The target was UPF0235 protein E3J82_03340 from a Thorarchaeota archaeon, possibly a single domain of it.

Target sequence: MCPTYMSKMVVEDTADGVLLRVVVKPKSRTRTFIAEIGVESVNLNLRAPAREGKANAELLKRVAKLLKLSTADVVLVSGSKSRDKTLLIRGVMADRVLGALQAVKNNK

Starting antibody Fv, numbered sequentially along each chain: VH: EVQLVESGGGLVQPGGSLRLSCAASGFTGDAYFTHWVRQSPGKGLEWVARILPGAGLTRYADSVKGRFTISADTSKNTAYLQMNSLRAEDTAIYYCSRGPVTLPGNMEYWGQGTLVTVSS VL: DIQMTQSPILLSASVGDRVTITCRASQDIGSKLAWYQQRTNGSPRLLIYSASNLLSGVPSRFSGSRSGTDFTLTISSLQPEDIADYYCQQSRSFPFTFGAGTKVEIK

Predicted starting complex, target first:
């Protein structure tokens, strides 16, 4: 266990915006972006390889597009070299983020 | 072993400037918010500013906005507080602190502090 | 700004006593409350985060609790090394704000 207790919620409102926990699969052949919305993280499929920040850039761009935000409002705050990543999303609330993820997964 | 070491404090006249440094060592993993927090007998502990090195994400207390600038040099693992237009009420011990980005506002690591005295 | 009101300002107790310090937030902050210890000539040290979670390496005699906007730090059996100032801090909204502190001493 890490020295500091970590939240296990998939989305969380904070003073800075919404923290979103994701697990990414780079070089995925599937067209489905959202593989699973779990209790602790969202599993996402990315096409880009996990090198030179390409998967990270795709992640930020696709999340921003999904939420209809600027890419500047989606910041990778943890996990730059890990499949387990945390994003900070500004300008929205947790309920809006979770609702948007569910709508895209359900094709609404 | 994790360390934060502040430097750059000193005696300065009102209207003057100082630059504080916070050198970090021993940190592993990706991301910590870095804060400046000051402590004085009159105001106790007061949060001043915060940055996420590499990403920016700066925030300031209203009392210092426009006068203080927080910055970071990730290649040196060092954060800075540029303090301009200093006033007597800025007199305090200035601490840098760090906390994980997943618990914003938690200040798990603290330096020893550096004293800033603003006096005629 | 969210005001954090601590009480008591000064707490005198004997070694072995159960000690409680309270902190009230001026508005709802959820569980976004931390407790810090500061010994004479020392820097603040994080003890409790998210109202009730003990940081690794902090003695188990320390605990925290929440009831609405009221938060409590408890030392189950005061030790001489616990002589210090104690501060609460909210992280729900900017600016982050601290309580005025509670001085704990041995009588």

All structures and binding effects described here came from prediction, and none was measured.

## Variant 1: VL position 94

With F to V at position 94 of VL, predicted binding fell sharply, and the starting design remained the parent sequence. VL F94, in CDR-L3, had rested against the target's loop residues A15 and D16. With valine, the complex could not be modelled reliably. A short, branched side chain may have been unable to cover this loop as the aromatic ring had.

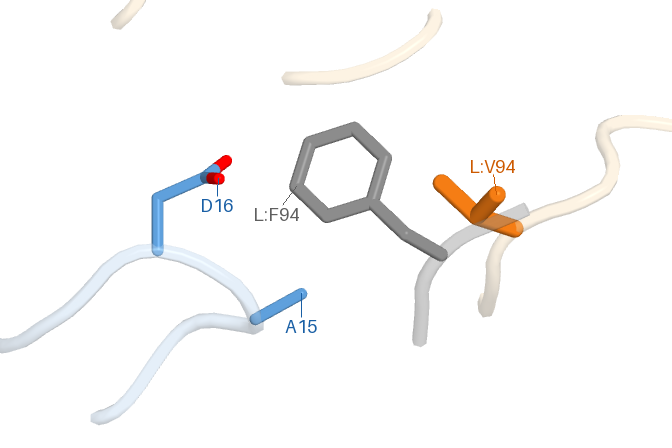
VL F to V at position 94 beside target A15 and D16, with the old side chain gray, the new one orange and target residues blue. In every panel, a dashed line is a polar contact in that particular model; the text follows the consensus of the predictions, so the two can differ.

## Variant 2: VH position 50

With R to K at position 50 of VH, the binder was predicted to bind better, and this variant became the parent sequence. Both residues formed a salt bridge from CDR-H2 to target D16, so the differences lay elsewhere. VH D30 gained a hydrogen bond and packing with target S78, and VH A31 made a backbone-to-backbone hydrogen bond with target V77, while VH L52 loosened from V77. The slimmer lysine may have let CDR-H1 settle against this strand.

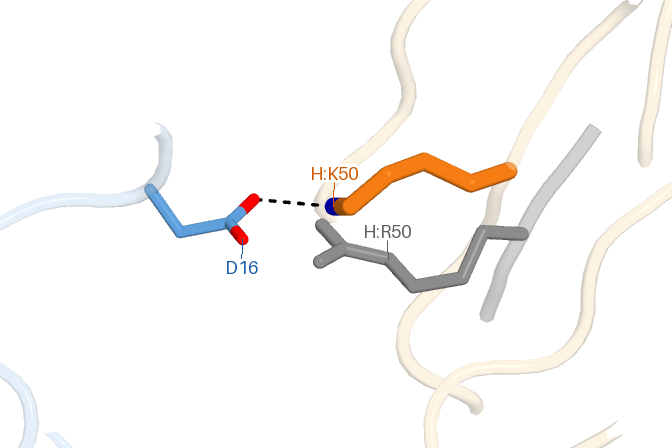
VH R to K at position 50, with target D16.

## Variant 3: VL position 31

Introducing S to N at position 31 of VL left predicted binding essentially unchanged, and the substitution was not kept. Neither side chain made lasting contact with the target from this CDR-L1 position. A hydrogen bond from VH D30 to the backbone of target G79 disappeared at no evident cost.

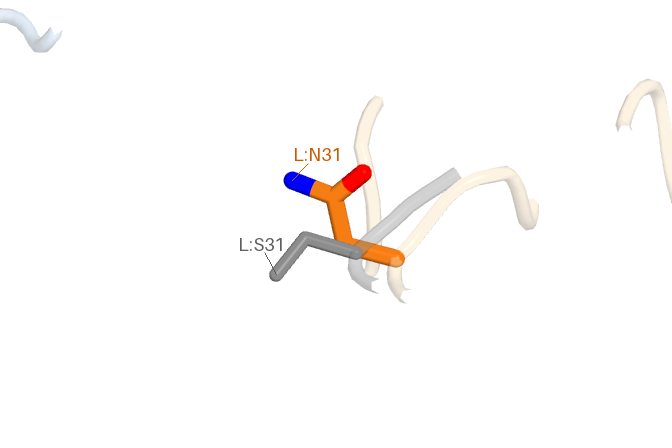
VL S to N at position 31, with no target residue near enough to show.

## Variant 4: VH position 102 and VL position 94

In the variant combining T to L at position 102 of VH with F to W at position 94 of VL, the modelled interaction was about as strong as before. Neither substitution was kept. In CDR-H3, leucine retained threonine's contact with target T86 and also reached S78, whereas tryptophan only brushed target A15 and D16. The binder shifted and lost the hydrogen bond to target G79. Gains and losses may have cancelled.

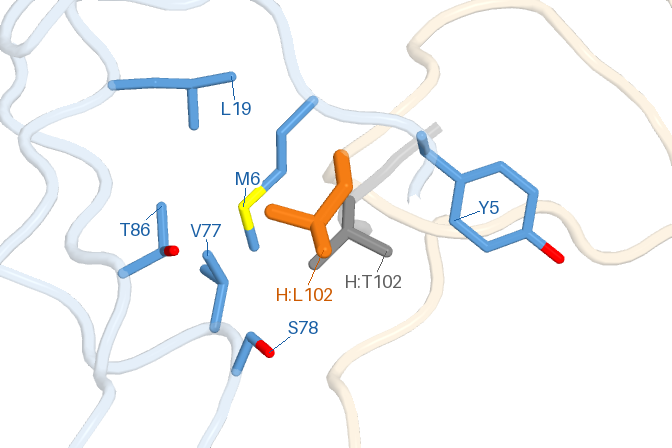
VH T to L at position 102, with target Y5, M6, L19, V77, S78 and T86.

## Variant 5: VH position 50 and VL position 55

According to the prediction, K to R at position 50 of VH together with L to Q at position 55 of VL made the binder worse at holding the target. Both were discarded. Arginine still paired with target D16, and VL position 55 had no persistent contact either way. VH L52 and L57 gained packing on target V77 and V75, respectively, but VH D30 let go of target S78 and G79. This largely mirrored variant 2, pointing to arginine, although the VL substitution was never tested alone.

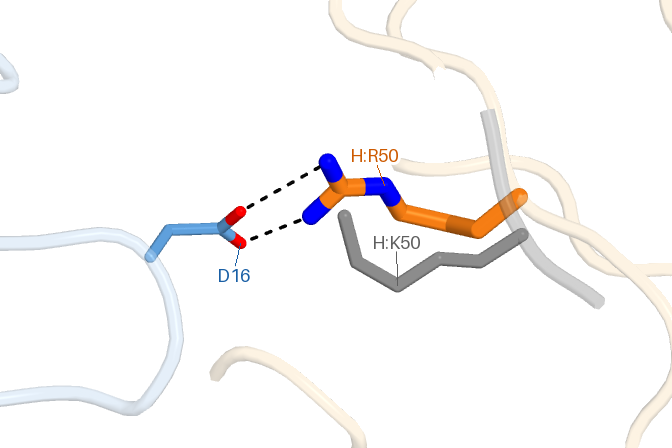
VH K to R at position 50, with target D16.

## Variant 6: VH position 102

On its own, T to L at position 102 of VH brought no predicted gain or loss and was set aside. Leucine again touched target S78 as well as T86. VH L103 and VL Y49 gained contacts with target Y5, and VL Y49 hydrogen-bonded to the backbone of target T4. However, CDR-H1 lost its hydrogen bonds to the target backbone at V77 and G79, apparently an even trade.

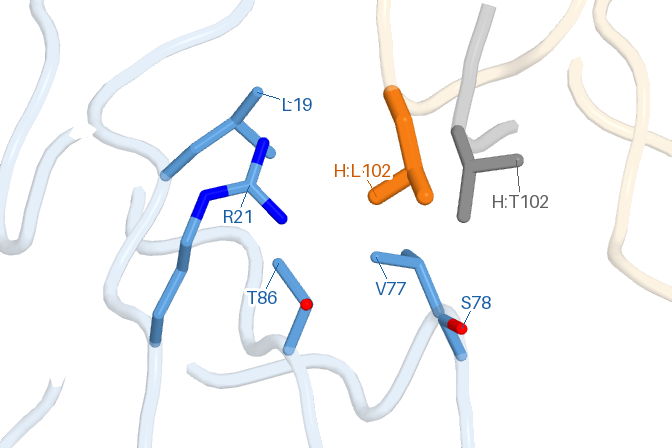
VH T to L at position 102, with target L19, R21, V77, S78 and T86.

## Variant 7: VH position 57

After L to I at position 57 of VH, modelled binding moved neither up nor down, and the parent sequence stood. Both isomers lay against target R90 from CDR-H2. Arginine's long aliphatic stem offers a surface for nonpolar packing, which either shape seemed able to use.

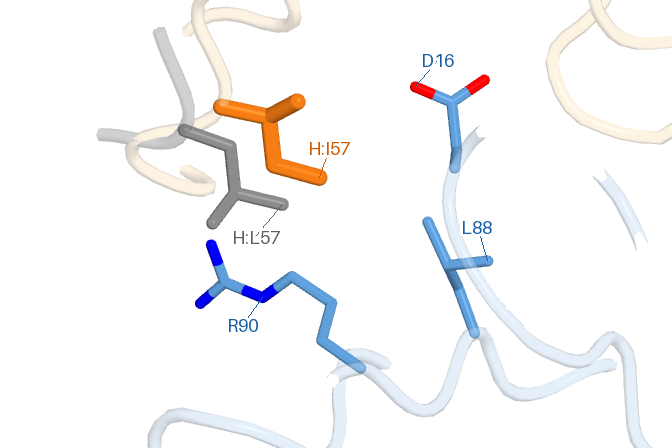
VH L to I at position 57, with target D16, L88 and R90.

## Variant 8: VH position 57

With L to E at position 57 of VH, the binder was expected to bind less well, and the substitution was dropped. Glutamate kept the packing against target R90 and added a salt bridge to it, so the contacts alone did not explain the decline. The bridge may not have repaid the cost of stripping water from a carboxylate where a hydrophobic side chain had sat.

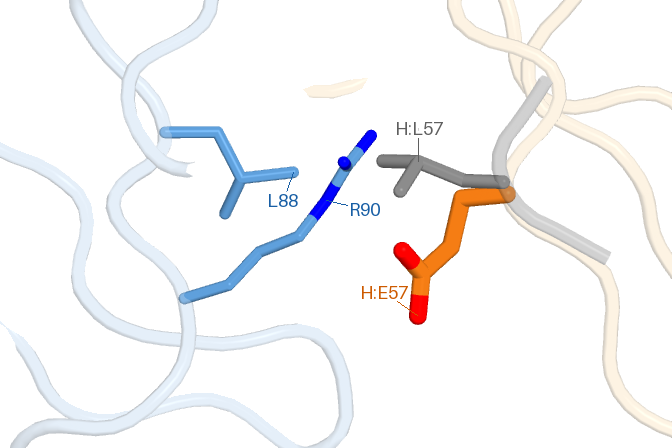
VH L to E at position 57, with target L88 and R90.

## Variant 9: VH positions 101 and 104

When V to W at position 101 and P to L at position 104 were introduced into VH, predicted binding weakened, and neither was retained. Tryptophan reached target L19 in addition to V77, while leucine only grazed target T14 and L19, where proline had sat firmly against T14. The binder moved, bringing VH A55 onto target V75 and taking VH T102 off target T86. The added bulk in CDR-H3 probably disturbed the fit, though the two effects could not be separated.

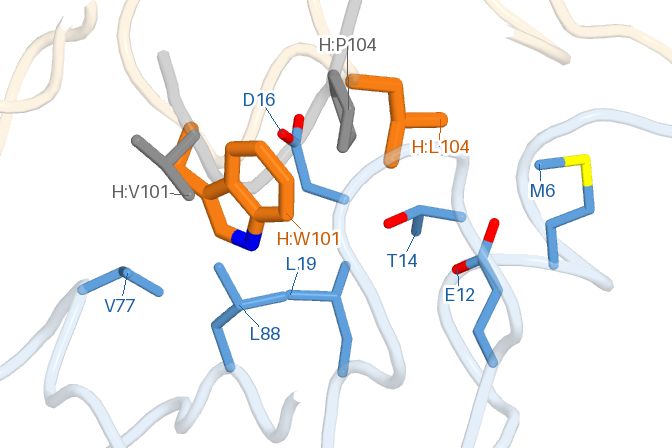
VH V to W at position 101 and P to L at position 104, with target residues including T14, L19, V77 and L88.

## Variant 10: VH position 101

In the variant with V to L at position 101 of VH, the computed interaction was weakened, so valine stayed. Leucine still contacted target V77, but the hydrogen bonds from VH D30 to target S78 and from VH A31 to target V77 were lost. Even one extra carbon here may have held the strand away from CDR-H1.

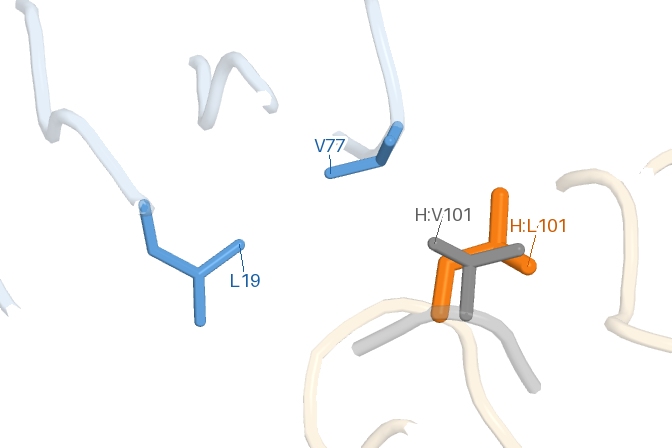
VH V to L at position 101, with target L19 and V77.

## Variant 11: VL positions 33 and 94

By the prediction, L to V at position 33 and F to W at position 94 of VL made the binder no better or worse at holding the target. The parent sequence was retained. Position 33 had no regular target contact with either residue. Tryptophan lay against target A15 but gave up D16, while VH V101 gained target L88 and VH D30 lost its bond to target G79. Unlike valine, a second aromatic residue appeared acceptable at position 94.

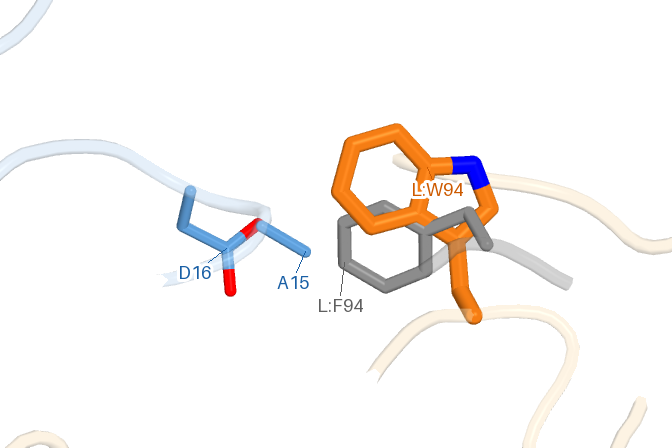
VL F to W at position 94, with target A15 and D16.

## Variant 12: VH position 52

The variant with L to Y at position 52 of VH was predicted to bind worse and was dropped. In CDR-H2, tyrosine pressed against target V77, which leucine had only skimmed. Yet the hydrogen bonds from VH D30 and A31 to target S78 and V77 were lost, as in variant 10. The larger ring plausibly gained its contact at the expense of CDR-H1.

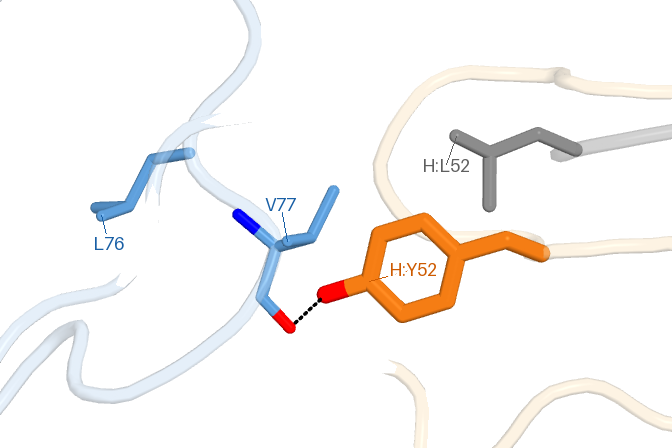
VH L to Y at position 52, with target L76 and V77.

## Variant 13: VL position 91

Predicted binding stayed level after S to M at position 91 of VL, and serine was kept. Both residues made only glancing contact with target A15 from CDR-L3, so the longer side chain found little to engage. The backbone of VH T102 gained a hydrogen bond to target R21, while VL F94 lost its contact with target D16.

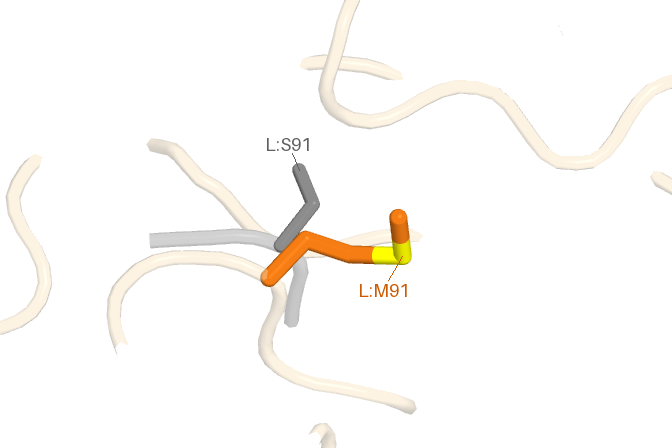
VL S to M at position 91, with no target residue near enough to show.

## Variant 14: VH position 57 and VL position 94

With L to I at position 57 of VH and F to W at position 94 of VL, the binder was expected to bind better, and both entered the parent sequence. Isoleucine contacted target D16 as well as R90, while tryptophan touched target A15 and D16 only lightly. The backbone of VH A55 gained a hydrogen bond to target R90, and VH R59 formed a salt bridge with target D16. Isoleucine alone had been neutral, and tryptophan was never tested alone, so neither could be credited individually. Together they may have seated CDR-H2 more closely.

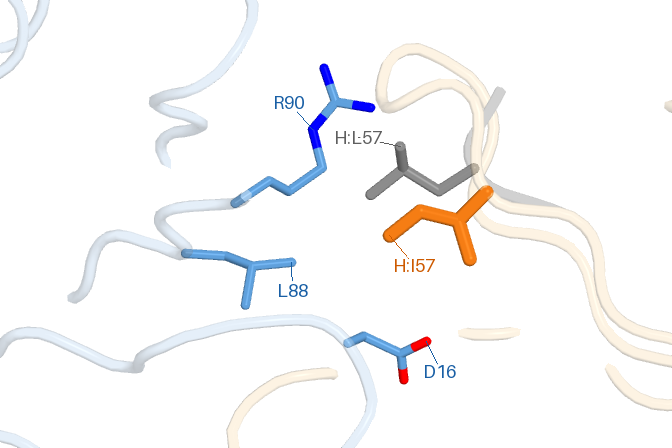
VH L to I at position 57, with target D16, L88 and R90.

## Variant 15: VH position 104

When P to S at position 104 of VH was introduced, predicted binding improved, and this variant became the parent sequence. Proline had rested against target T14, whereas serine only brushed T14 and A15. Elsewhere, VH A55 gained packing with target V75, VH V101 reached target L88, and VL K32 hydrogen-bonded to the backbone of target D13. VH I57 and R59 both lost contact with target D16. A smaller, less constrained residue may have let CDR-H3 and its neighbours settle more favourably.

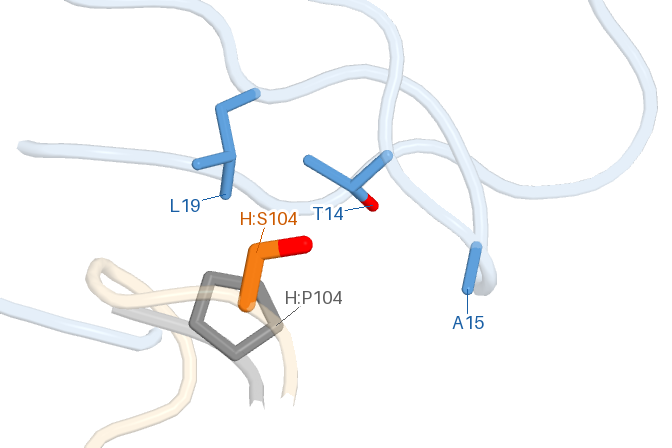
VH P to S at position 104, with target T14, A15 and L19.

## Variant 16: VH position 52

In the variant with L to R at position 52 of VH, the predicted interaction was greatly weakened, and the substitution was rejected. Leucine had made slight contact with target L88, and arginine yielded no dependable model of the complex. A long, charged side chain probably fitted poorly near the hydrophobic V77 and L88 of the target, consistent with the decline seen for bulky tyrosine.

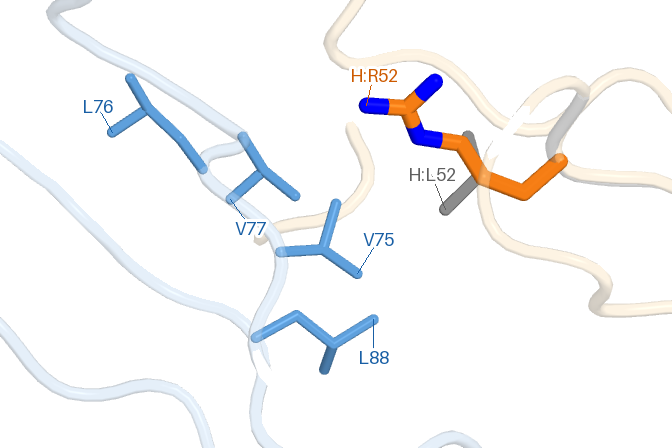
VH L to R at position 52, laid onto the parent sequence's pose, with target V75, L76, V77 and L88.

## What the predictions favoured

Variant 15 was the best design overall, with a confidently modelled interface and far better predicted binding than the start. It carried R to K at position 50, L to I at position 57 and P to S at position 104 in VH, and F to W at position 94 in VL.

Final sequence: VH: EVQLVESGGGLVQPGGSLRLSCAASGFTGDAYFTHWVRQSPGKGLEWVAKILPGAGITRYADSVKGRFTISADTSKNTAYLQMNSLRAEDTAIYYCSRGPVTLSGNMEYWGQGTLVTVSS VL: DIQMTQSPILLSASVGDRVTITCRASQDIGSKLAWYQQRTNGSPRLLIYSASNLLSGVPSRFSGSRSGTDFTLTISSLQPEDIADYYCQQSRSWPFTFGAGTKVEIK

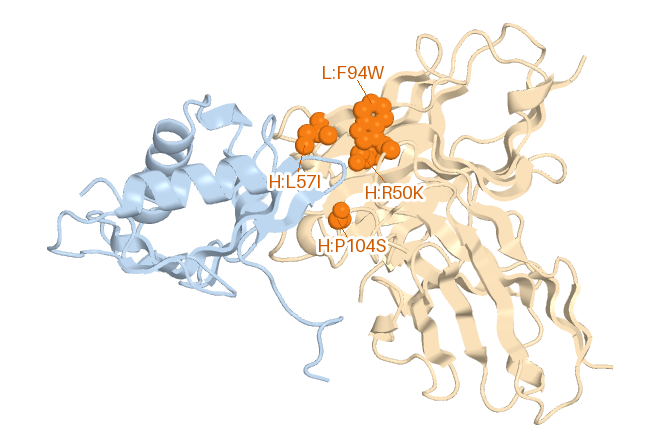
The whole final complex, with the target pale blue, the binder pale orange and side chains that differ from the start as orange spheres.

Along the target's E12 to D16 stretch, the predictions favoured positive charges opposite the acidic residues: VL K32 for E12, and lysine over arginine at VH position 50 for D16. VH F33 and VL F96 added aromatic packing against target D16 and A15, respectively. VL position 94 accepted either aromatic residue tried, but not valine.

On the target surface formed by V75, V77, T86 and L88, the predictions favoured compact side chains: VH A55, V101 and T102, with leucine also tolerated at 102. Serine did better than proline at nearby VH position 104. VH D30 and A31 hydrogen-bonded to target S78 and V77, and the three variants recorded as losing the S78 bond all had weaker predicted binding, whereas the bond to G79 appeared dispensable. Against target R90, leucine or isoleucine suited VH position 57, although VH R59 remained close to that like charge.

The substitutions to avoid, by these predictions, were larger residues at VH positions 52 and 101, especially arginine at 52, and glutamate at VH position 57. An extra contact at the substituted position was often no advantage, and the favoured variants were those that improved the fit of the surrounding loops.